User: The target is an NAD(P)H-dependent oxidoreductase from Pseudomonadota, possibly one domain of it.

Target sequence: MQALIVVAHPDQGSFTHAAAGEVARAIVEAGHQVERVDLCEEGFDPRFGAADLALFRSGAALPDDVLAEQRRLDRADALVLVYPIYWWSFPAILKGWIDRVFTSGWAYAERPDGSLEKKLGHLDVHLLAVGGANLRTFARHGYFAAMRTQIDHGIFDYVGAPVRSSELLLHPEAGFPDTALATARRIGQQVFA

Starting minibinder: SKKNLTPEQKKELAEDIVALFIRLQEAEEAEREQGPPFSHTYNQALAKFKELLDELMAAEGGKESLEAALAARGPEVTRRFYEFVRAQ

Predicted starting complex, target first:
Amino acid sequence: MQALIVVAHPDQGSFTHAAAGEVARAIVEAGHQVERVDLCEEGFDPRFGAADLALFRSGAALPDDVLAEQRRLDRADALVLVYPIYWWSFPAILKGWIDRVFTSGWAYAERPDGSLEKKLGHLDVHLLAVGGANLRTFARHGYFAAMRTQIDHGIFDYVGAPVRSSELLLHPEAGFPDTALATARRIGQQVFA
Amino acid sequence: SKKNLTPEQKKELAEDIVALFIRLQEAEEAEREQGPPFSHTYNQALAKFKELLDELMAAEGGKESLEAALAARGPEVTRRFYEFVRAQ
Repeated sequence: MQALIVVAHPDQGSFTHAAAGEVARAIVEAGHQVERVDLCEEGFDPRFGAADLALFRSGAALPDDVLAEQRRLDRADALVLVYPIYWWSFPAILKGWIDRVFTSGWAYAERPDGSLEKKLGHLDVHLLAVGGANLRTFARHGYFAAMRTQIDHGIFDYVGAPVRSSELLLHPEAGFPDTALATARRIGQQVFA
Repeated sequence: SKKNLTPEQKKELAEDIVALFIRLQEAEEAEREQGPPFSHTYNQALAKFKELLDELMAAEGGKESLEAALAARGPEVTRRFYEFVRAQ
């Protein structure tokens, strides 16, 4: 089977990239394939622009960069997102990747009766979010529920892609980075288990 | 080494313990309704909950601070909190 690992950190030496590497290594050791995408290094344009709007409104041709990303996802049986938490959410480049890539007609569709067709039910999702705030801060402000509603439910449940893992890897918590790397390895071992 | 917490420190600690409890309850409800367990994040929150609870209970006046934080959330949260602690 094949996993697509999407990494959204500008520093290749970051913990975010190290965690992505642990996931990738564990998938390959389990006998499966990995395709990696570094959104920052590739310079993915996160801006929803005129071409994206034309597609949304009237079914214009897919921009070439959007089509390329959809082809990557079409090859994958699982999607692994590894990213820093910016302002209690996705970094802009990853949010823009979702905004532009998860198009109507590919990720979801409206049936004639107005009901939702969820088109990504074959794609398992694993989320590894890396943060600088502690668990007490996330609890104190309701950020656990806010992120789950906006991301796990609002994006992936909406398109039918089941979230199998959704983990916070938090710098201030005890045992970091070793416990966080061990979690990334366990997720990689479980992706196609 | 934290048995002499200030009143404000005890209040903050008690409030964070109750906030972690509410997070643990939300995670368990989500798992029953939507499927997969949040194994690492849930376990880390549970361990932190127990660590902070032990710290507050070791402090002079800590039990009173916890009772005040629970009372602020109401009797149903208070009842569920003690049921949760007993079940651990």

Expert: All structures and binding changes here come from a computational model's assessment of each variant's interface, not from measurement.

User: What does the binder replacement H40S do?

Expert: His40, in the binder's second helix, hydrogen-bonds through its backbone to the target's Glu167. It also rests against the target's Thr183 and hydrogen-bonds to it. With serine, predicted binding is weaker, so the starting design remains the current lead. The variant cannot be placed reliably on the target, leaving its contacts unknown. Serine may be too short to stand in for the histidine ring.

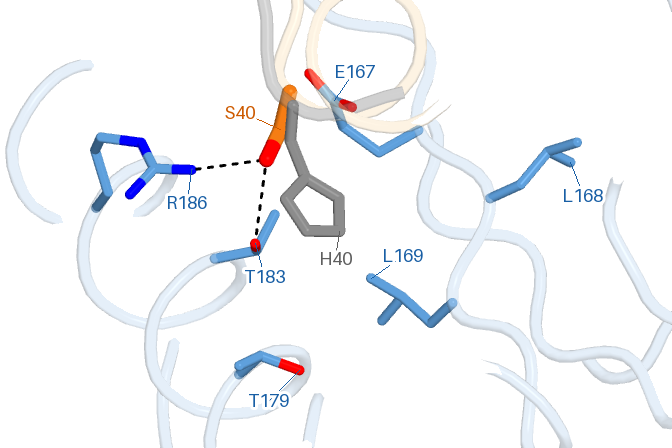
H40S near the target's Glu167, Thr179 and Thr183, with the old side chain gray, the new one orange and target residues blue. The close-ups each come from a single predicted structure, whose polar contacts are dashed; the text counts only contacts that most of the models share.

User: What about R23M?

Expert: Arg23, in the binder's first helix, lies against the target's Phe144. Predicted affinity increases greatly, and this variant becomes the current lead. Met23 touches both Ala139 and Phe144 of the target, and the binder's Ala27 now meets Phe144 too. A flexible, uncharged side chain probably suits this hydrophobic patch better than arginine, whose charge is costly to shield from water.

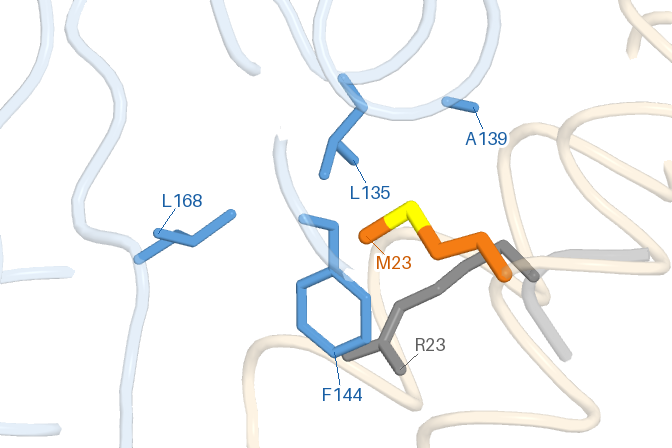
R23M with the target's Leu135, Ala139, Phe144 and Leu168.

User: With Met23 in place, how does S39K fare?

Expert: Ser39, in the binder's second helix, only grazes the target's Glu167. Predicted binding is about the same, and serine stays. Lys39 makes a backbone hydrogen bond to Glu167 and leans on the target's Arg186, while the binder's Pro37 and Phe38 pick up contacts with the target's Ser165, Ser166 and Phe144. Extra contacts in a model need not add up to a better design.

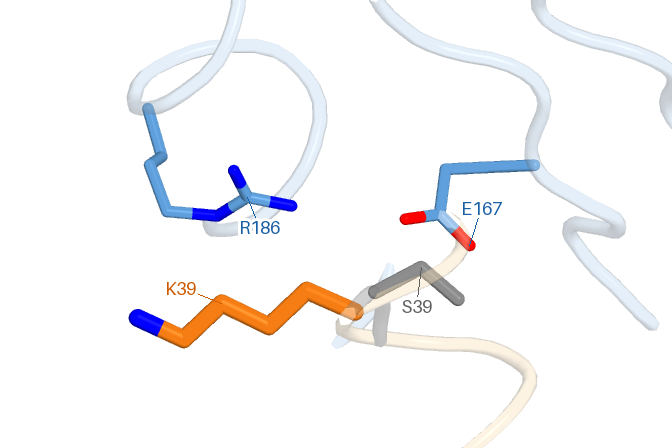
S39K beside the target's Glu167 and Arg186.

User: What happens with L52E?

Expert: Leu52, farther along the binder's second helix, sits against the target's Arg136. The variant is predicted to bind much worse and is set aside. This is despite a salt bridge from Glu52 to Arg136 and another from the binder's Lys48 to the target's Glu173. One plausible reading is that these charge pairs cannot repay the loss of a hydrophobic side chain.

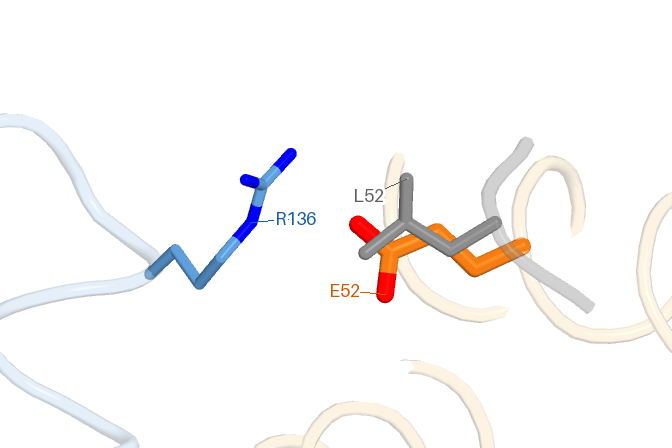
L52E next to the target's Arg136.

User: And the step E26Q?

Expert: Glu26, in the binder's first helix, brushes the target's Phe144 and Ala145. Removing its charge leaves predicted affinity essentially unchanged, so the replacement is not kept. Gln26 settles against Ala145, and the binder's Gln44 gains a hydrogen bond to the backbone of the target's Ala174. The charge at position 26 seems to matter little.

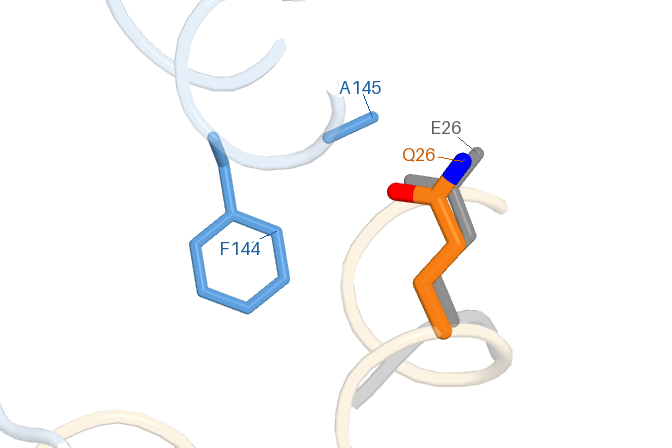
E26Q with the target's Phe144 and Ala145.

User: How does L52I compare with the current lead?

Expert: The binder's Leu52 rests on the target's Arg136. With isoleucine, the design is predicted to bind about equally well, and leucine is retained. Ile52 hardly reaches Arg136, though the binder's Lys48 now lies against it. Set beside the glutamate result, this suggests that hydrophobic character at position 52 matters more than close contact with the arginine.

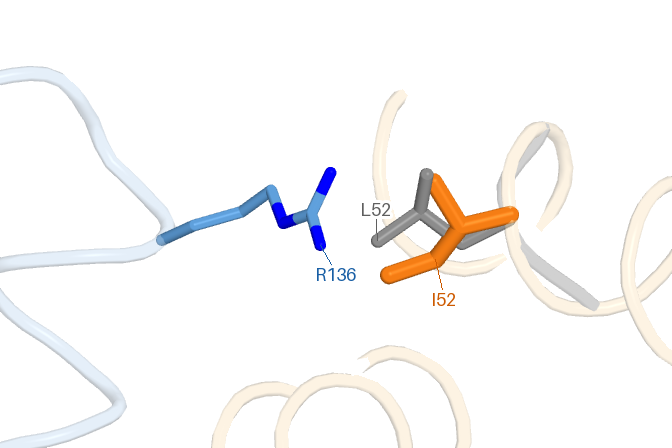
L52I beside the target's Arg136.

User: What does P37S do?

Expert: Pro37, in the loop between the binder's first two helices, has no consistent contact with the target. Predicted binding is stronger with serine, which joins Met23 in the current lead. The backbone of Ser37 hydrogen-bonds to the backbones of the target's Arg164 and Ser166. On either side, the binder's Pro36 now meets the target's Val163 and Ser166, and its Phe38 meets the target's Phe144. Proline lacks a backbone NH and restricts the chain's shape, so replacing it probably lets the loop pair with the edge of the target's strand.

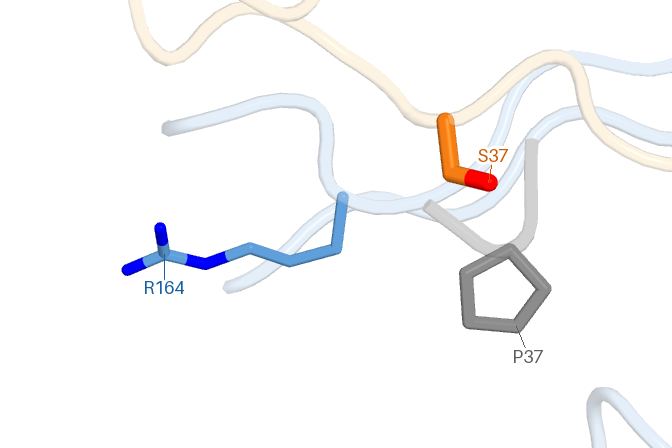
P37S near the target's Arg164, with the old binder overlaid on the new pose.

User: What comes of L20I?

Expert: Leu20, in the binder's first helix, contacts the target's Ala139. Predicted affinity holds about level, and leucine stays. Ile20 keeps that contact, while the binder's Met23 and Ala45 reach the target's Leu135 and its Glu12 lies against the target's Arg140. Either branched hydrophobic side chain appears to fit.

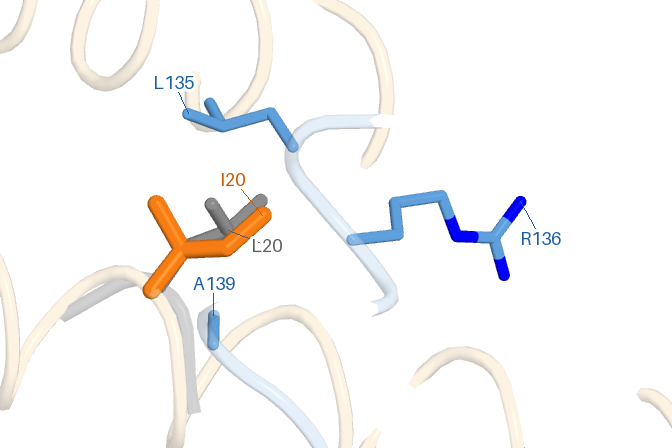
L20I with the target's Leu135, Arg136 and Ala139.

User: How about F38M?

Expert: Phe38, in the binder's loop, nestles against the target's Phe144, Arg148 and Ser166. There is no appreciable change in predicted binding, so the current lead keeps phenylalanine. Met38 touches the same residues, and the binder's Pro36 gains contact with the target's Ser165. Nonpolar bulk seems sufficient here, with or without an aromatic ring.

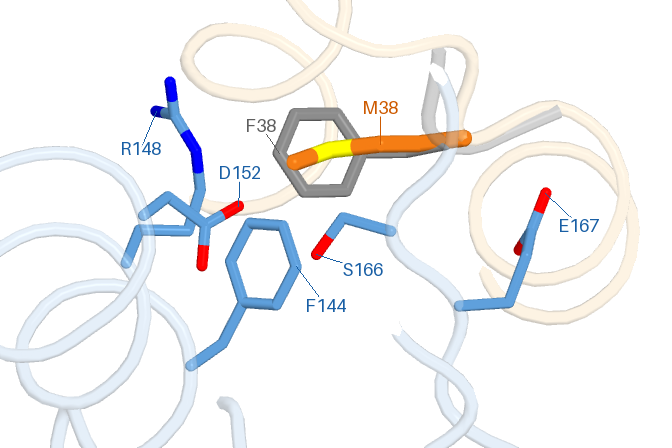
F38M among the target's Phe144, Arg148 and Ser166.

User: What does L52E do now that the binder carries Ser37?

Expert: The binder's Leu52 still lies against the target's Arg136. Predicted affinity decreases, and the replacement is dropped. This time Glu52 only skims Arg136, while the salt bridge from the binder's Lys48 to the target's Glu173 appears again. A loss in both backgrounds supports the inference that this position prefers a hydrophobic residue, even beside a positive charge.

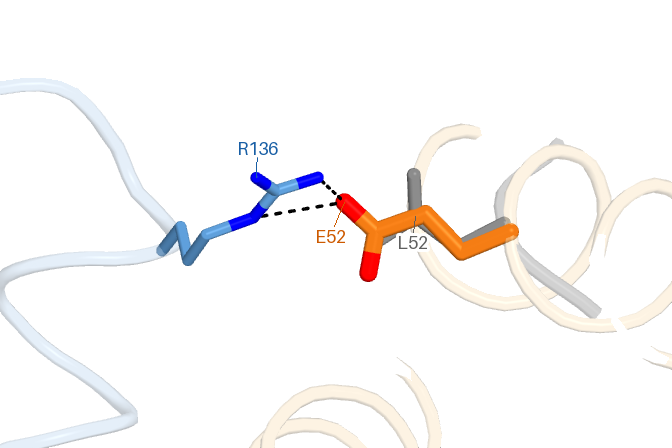
L52E and the target's Arg136.

User: What is the effect of Q44E?

Expert: Gln44, in the binder's second helix, hydrogen-bonds to the backbone of the target's Ala174. The variant is predicted to bind much as before and is not carried forward. Glu44 loses that bond and makes only glancing contact with the target's Leu135, Glu173, Ala174 and Thr179. Glutamate lacks glutamine's amide donor, which could explain the missing bond, but that bond apparently contributes little.

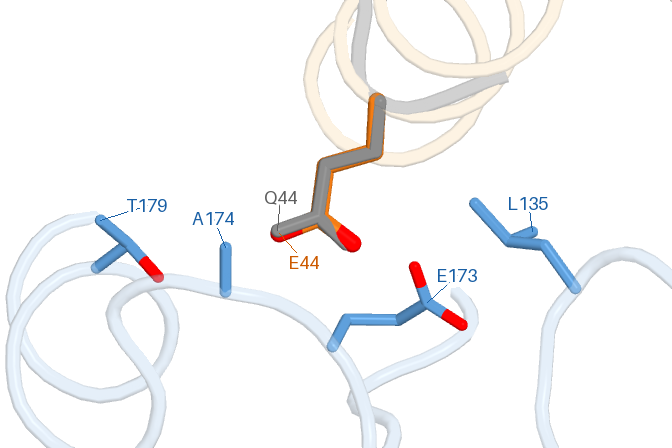
Q44E with the target's Leu135, Glu173, Ala174 and Thr179.

User: And P36I?

Expert: Pro36, in the binder's loop, touches the target's Val163 and Ser166. The isoleucine variant is predicted to bind better and becomes the current lead. Ile36 rests on Val163 without the Ser166 contact, and the binder's Ala30 comes against the target's Arg148. Isoleucine may offer valine a better-fitting hydrophobic surface, or removing proline may let the loop settle more comfortably.

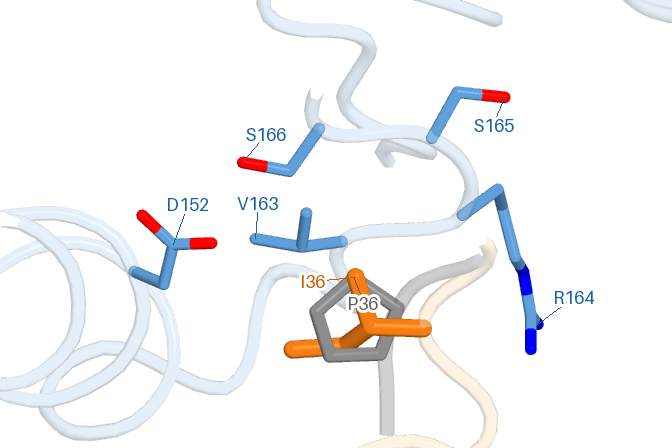
P36I alongside the target's Val163, Arg164, Ser165 and Ser166.

User: How does the step L13E turn out?

Expert: Leu13, in the binder's first helix, has only a faint contact with the target's Arg136. Predicted binding scarcely moves, and leucine remains. Glu13 is just as marginal and forms no salt bridge, although the binder's Lys48 now touches Arg136. Position 13 is probably too peripheral for an opposite charge to help.

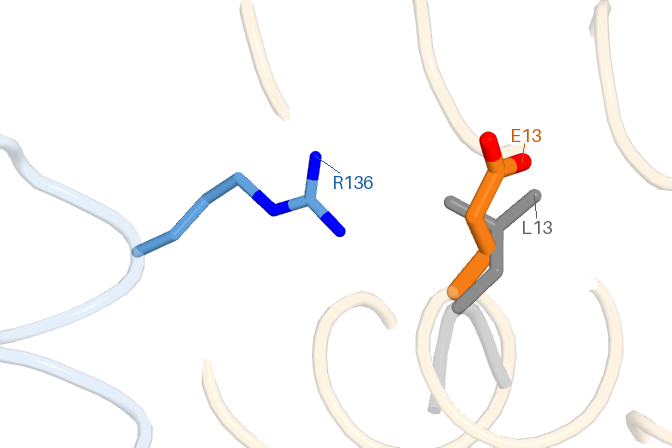
L13E near the target's Arg136.

User: What about I36F?

Expert: The binder's Ile36 sits on the target's Val163. With phenylalanine, predicted binding is weaker, so isoleucine stays. Phe36 still touches Val163 and also reaches the target's Asp152. The larger ring may fit poorly beside that charged side chain. Since isoleucine outperforms both proline and phenylalanine, shape likely matters here as well as hydrophobicity.

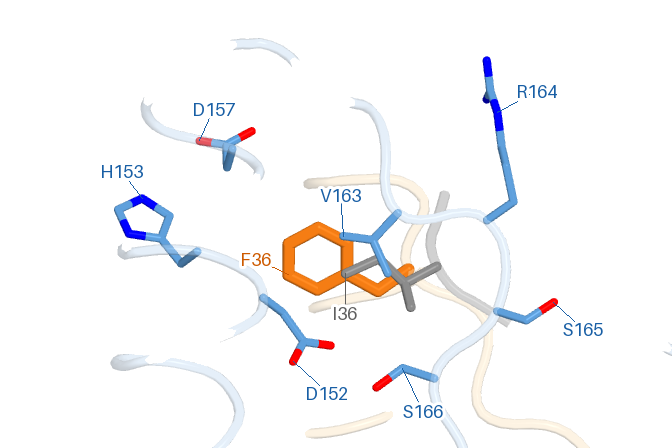
I36F with the target's Asp152, His153, Val163 and nearby residues.

User: What happens with E12D?

Expert: Glu12, in the binder's first helix, forms a salt bridge with the target's Arg140. Predicted affinity is roughly unchanged, and glutamate is kept. The shorter Asp12 has no lasting contact with the target. The bridge thus seems dispensable, perhaps because the binder's Asp16 also pairs with Arg140.

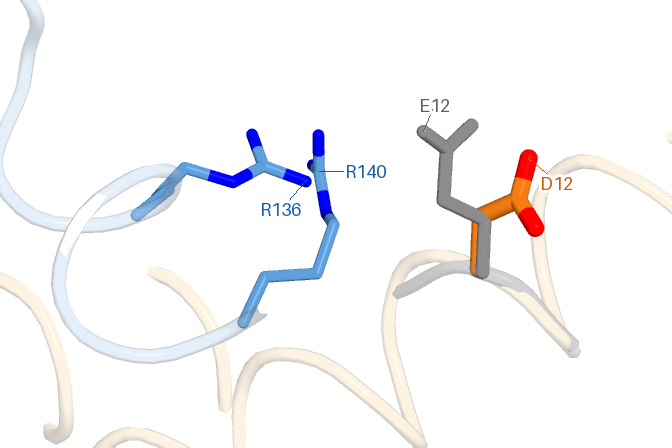
E12D with the target's Arg136 and Arg140.

User: Which design is best overall?

Expert: The one carrying R23M, P37S and P36I. It is predicted to bind far better than the starting design, and its interface is modelled with confidence.

Final sequence: SKKNLTPEQKKELAEDIVALFIMLQEAEEAEREQGISFSHTYNQALAKFKELLDELMAAEGGKESLEAALAARGPEVTRRFYEFVRAQ

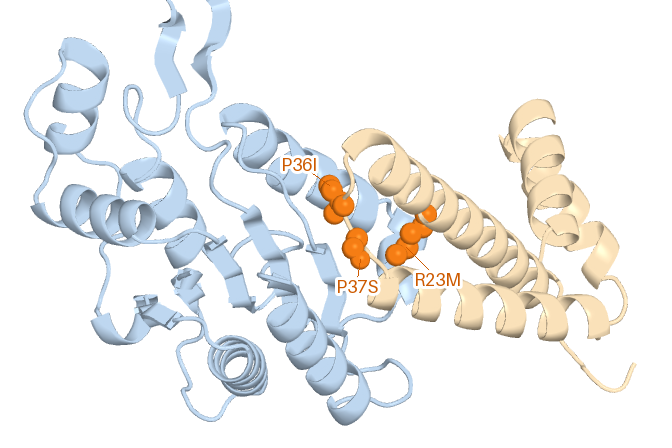
The whole final complex, with the target pale blue, the binder pale orange and side chains that differ from the start as orange spheres.

User: What does this target want from a binder?

Expert: The predictions favor nonpolar cover for the target's Ala139 and Phe144. Methionine at binder position 23 is the clearest case, surrounded by the binder's Ala19, Ala27, leucine or isoleucine at 20, and phenylalanine or methionine at 38.

They also favor a loop that pairs with the target's backbone at Arg164 and Ser166, with serine rather than proline at binder position 37 and isoleucine at 36 against the target's Val163. The binder's Ser39, His40 and Thr41 continue the hydrogen bonding at the target's Glu167, and His40 also reaches the target's Thr183.

Near the target's Arg136, binder position 52 does best with leucine or isoleucine. The binder's Asp16 forms salt bridges with the target's Arg136 and Arg140, though no step tests its importance. The replacements tried at binder positions 12, 13, 26, 39 and 44 make little difference.

The binder residues to avoid, by these predictions, are arginine at 23, proline or phenylalanine at 36, proline at 37, serine at 40 and glutamate at 52.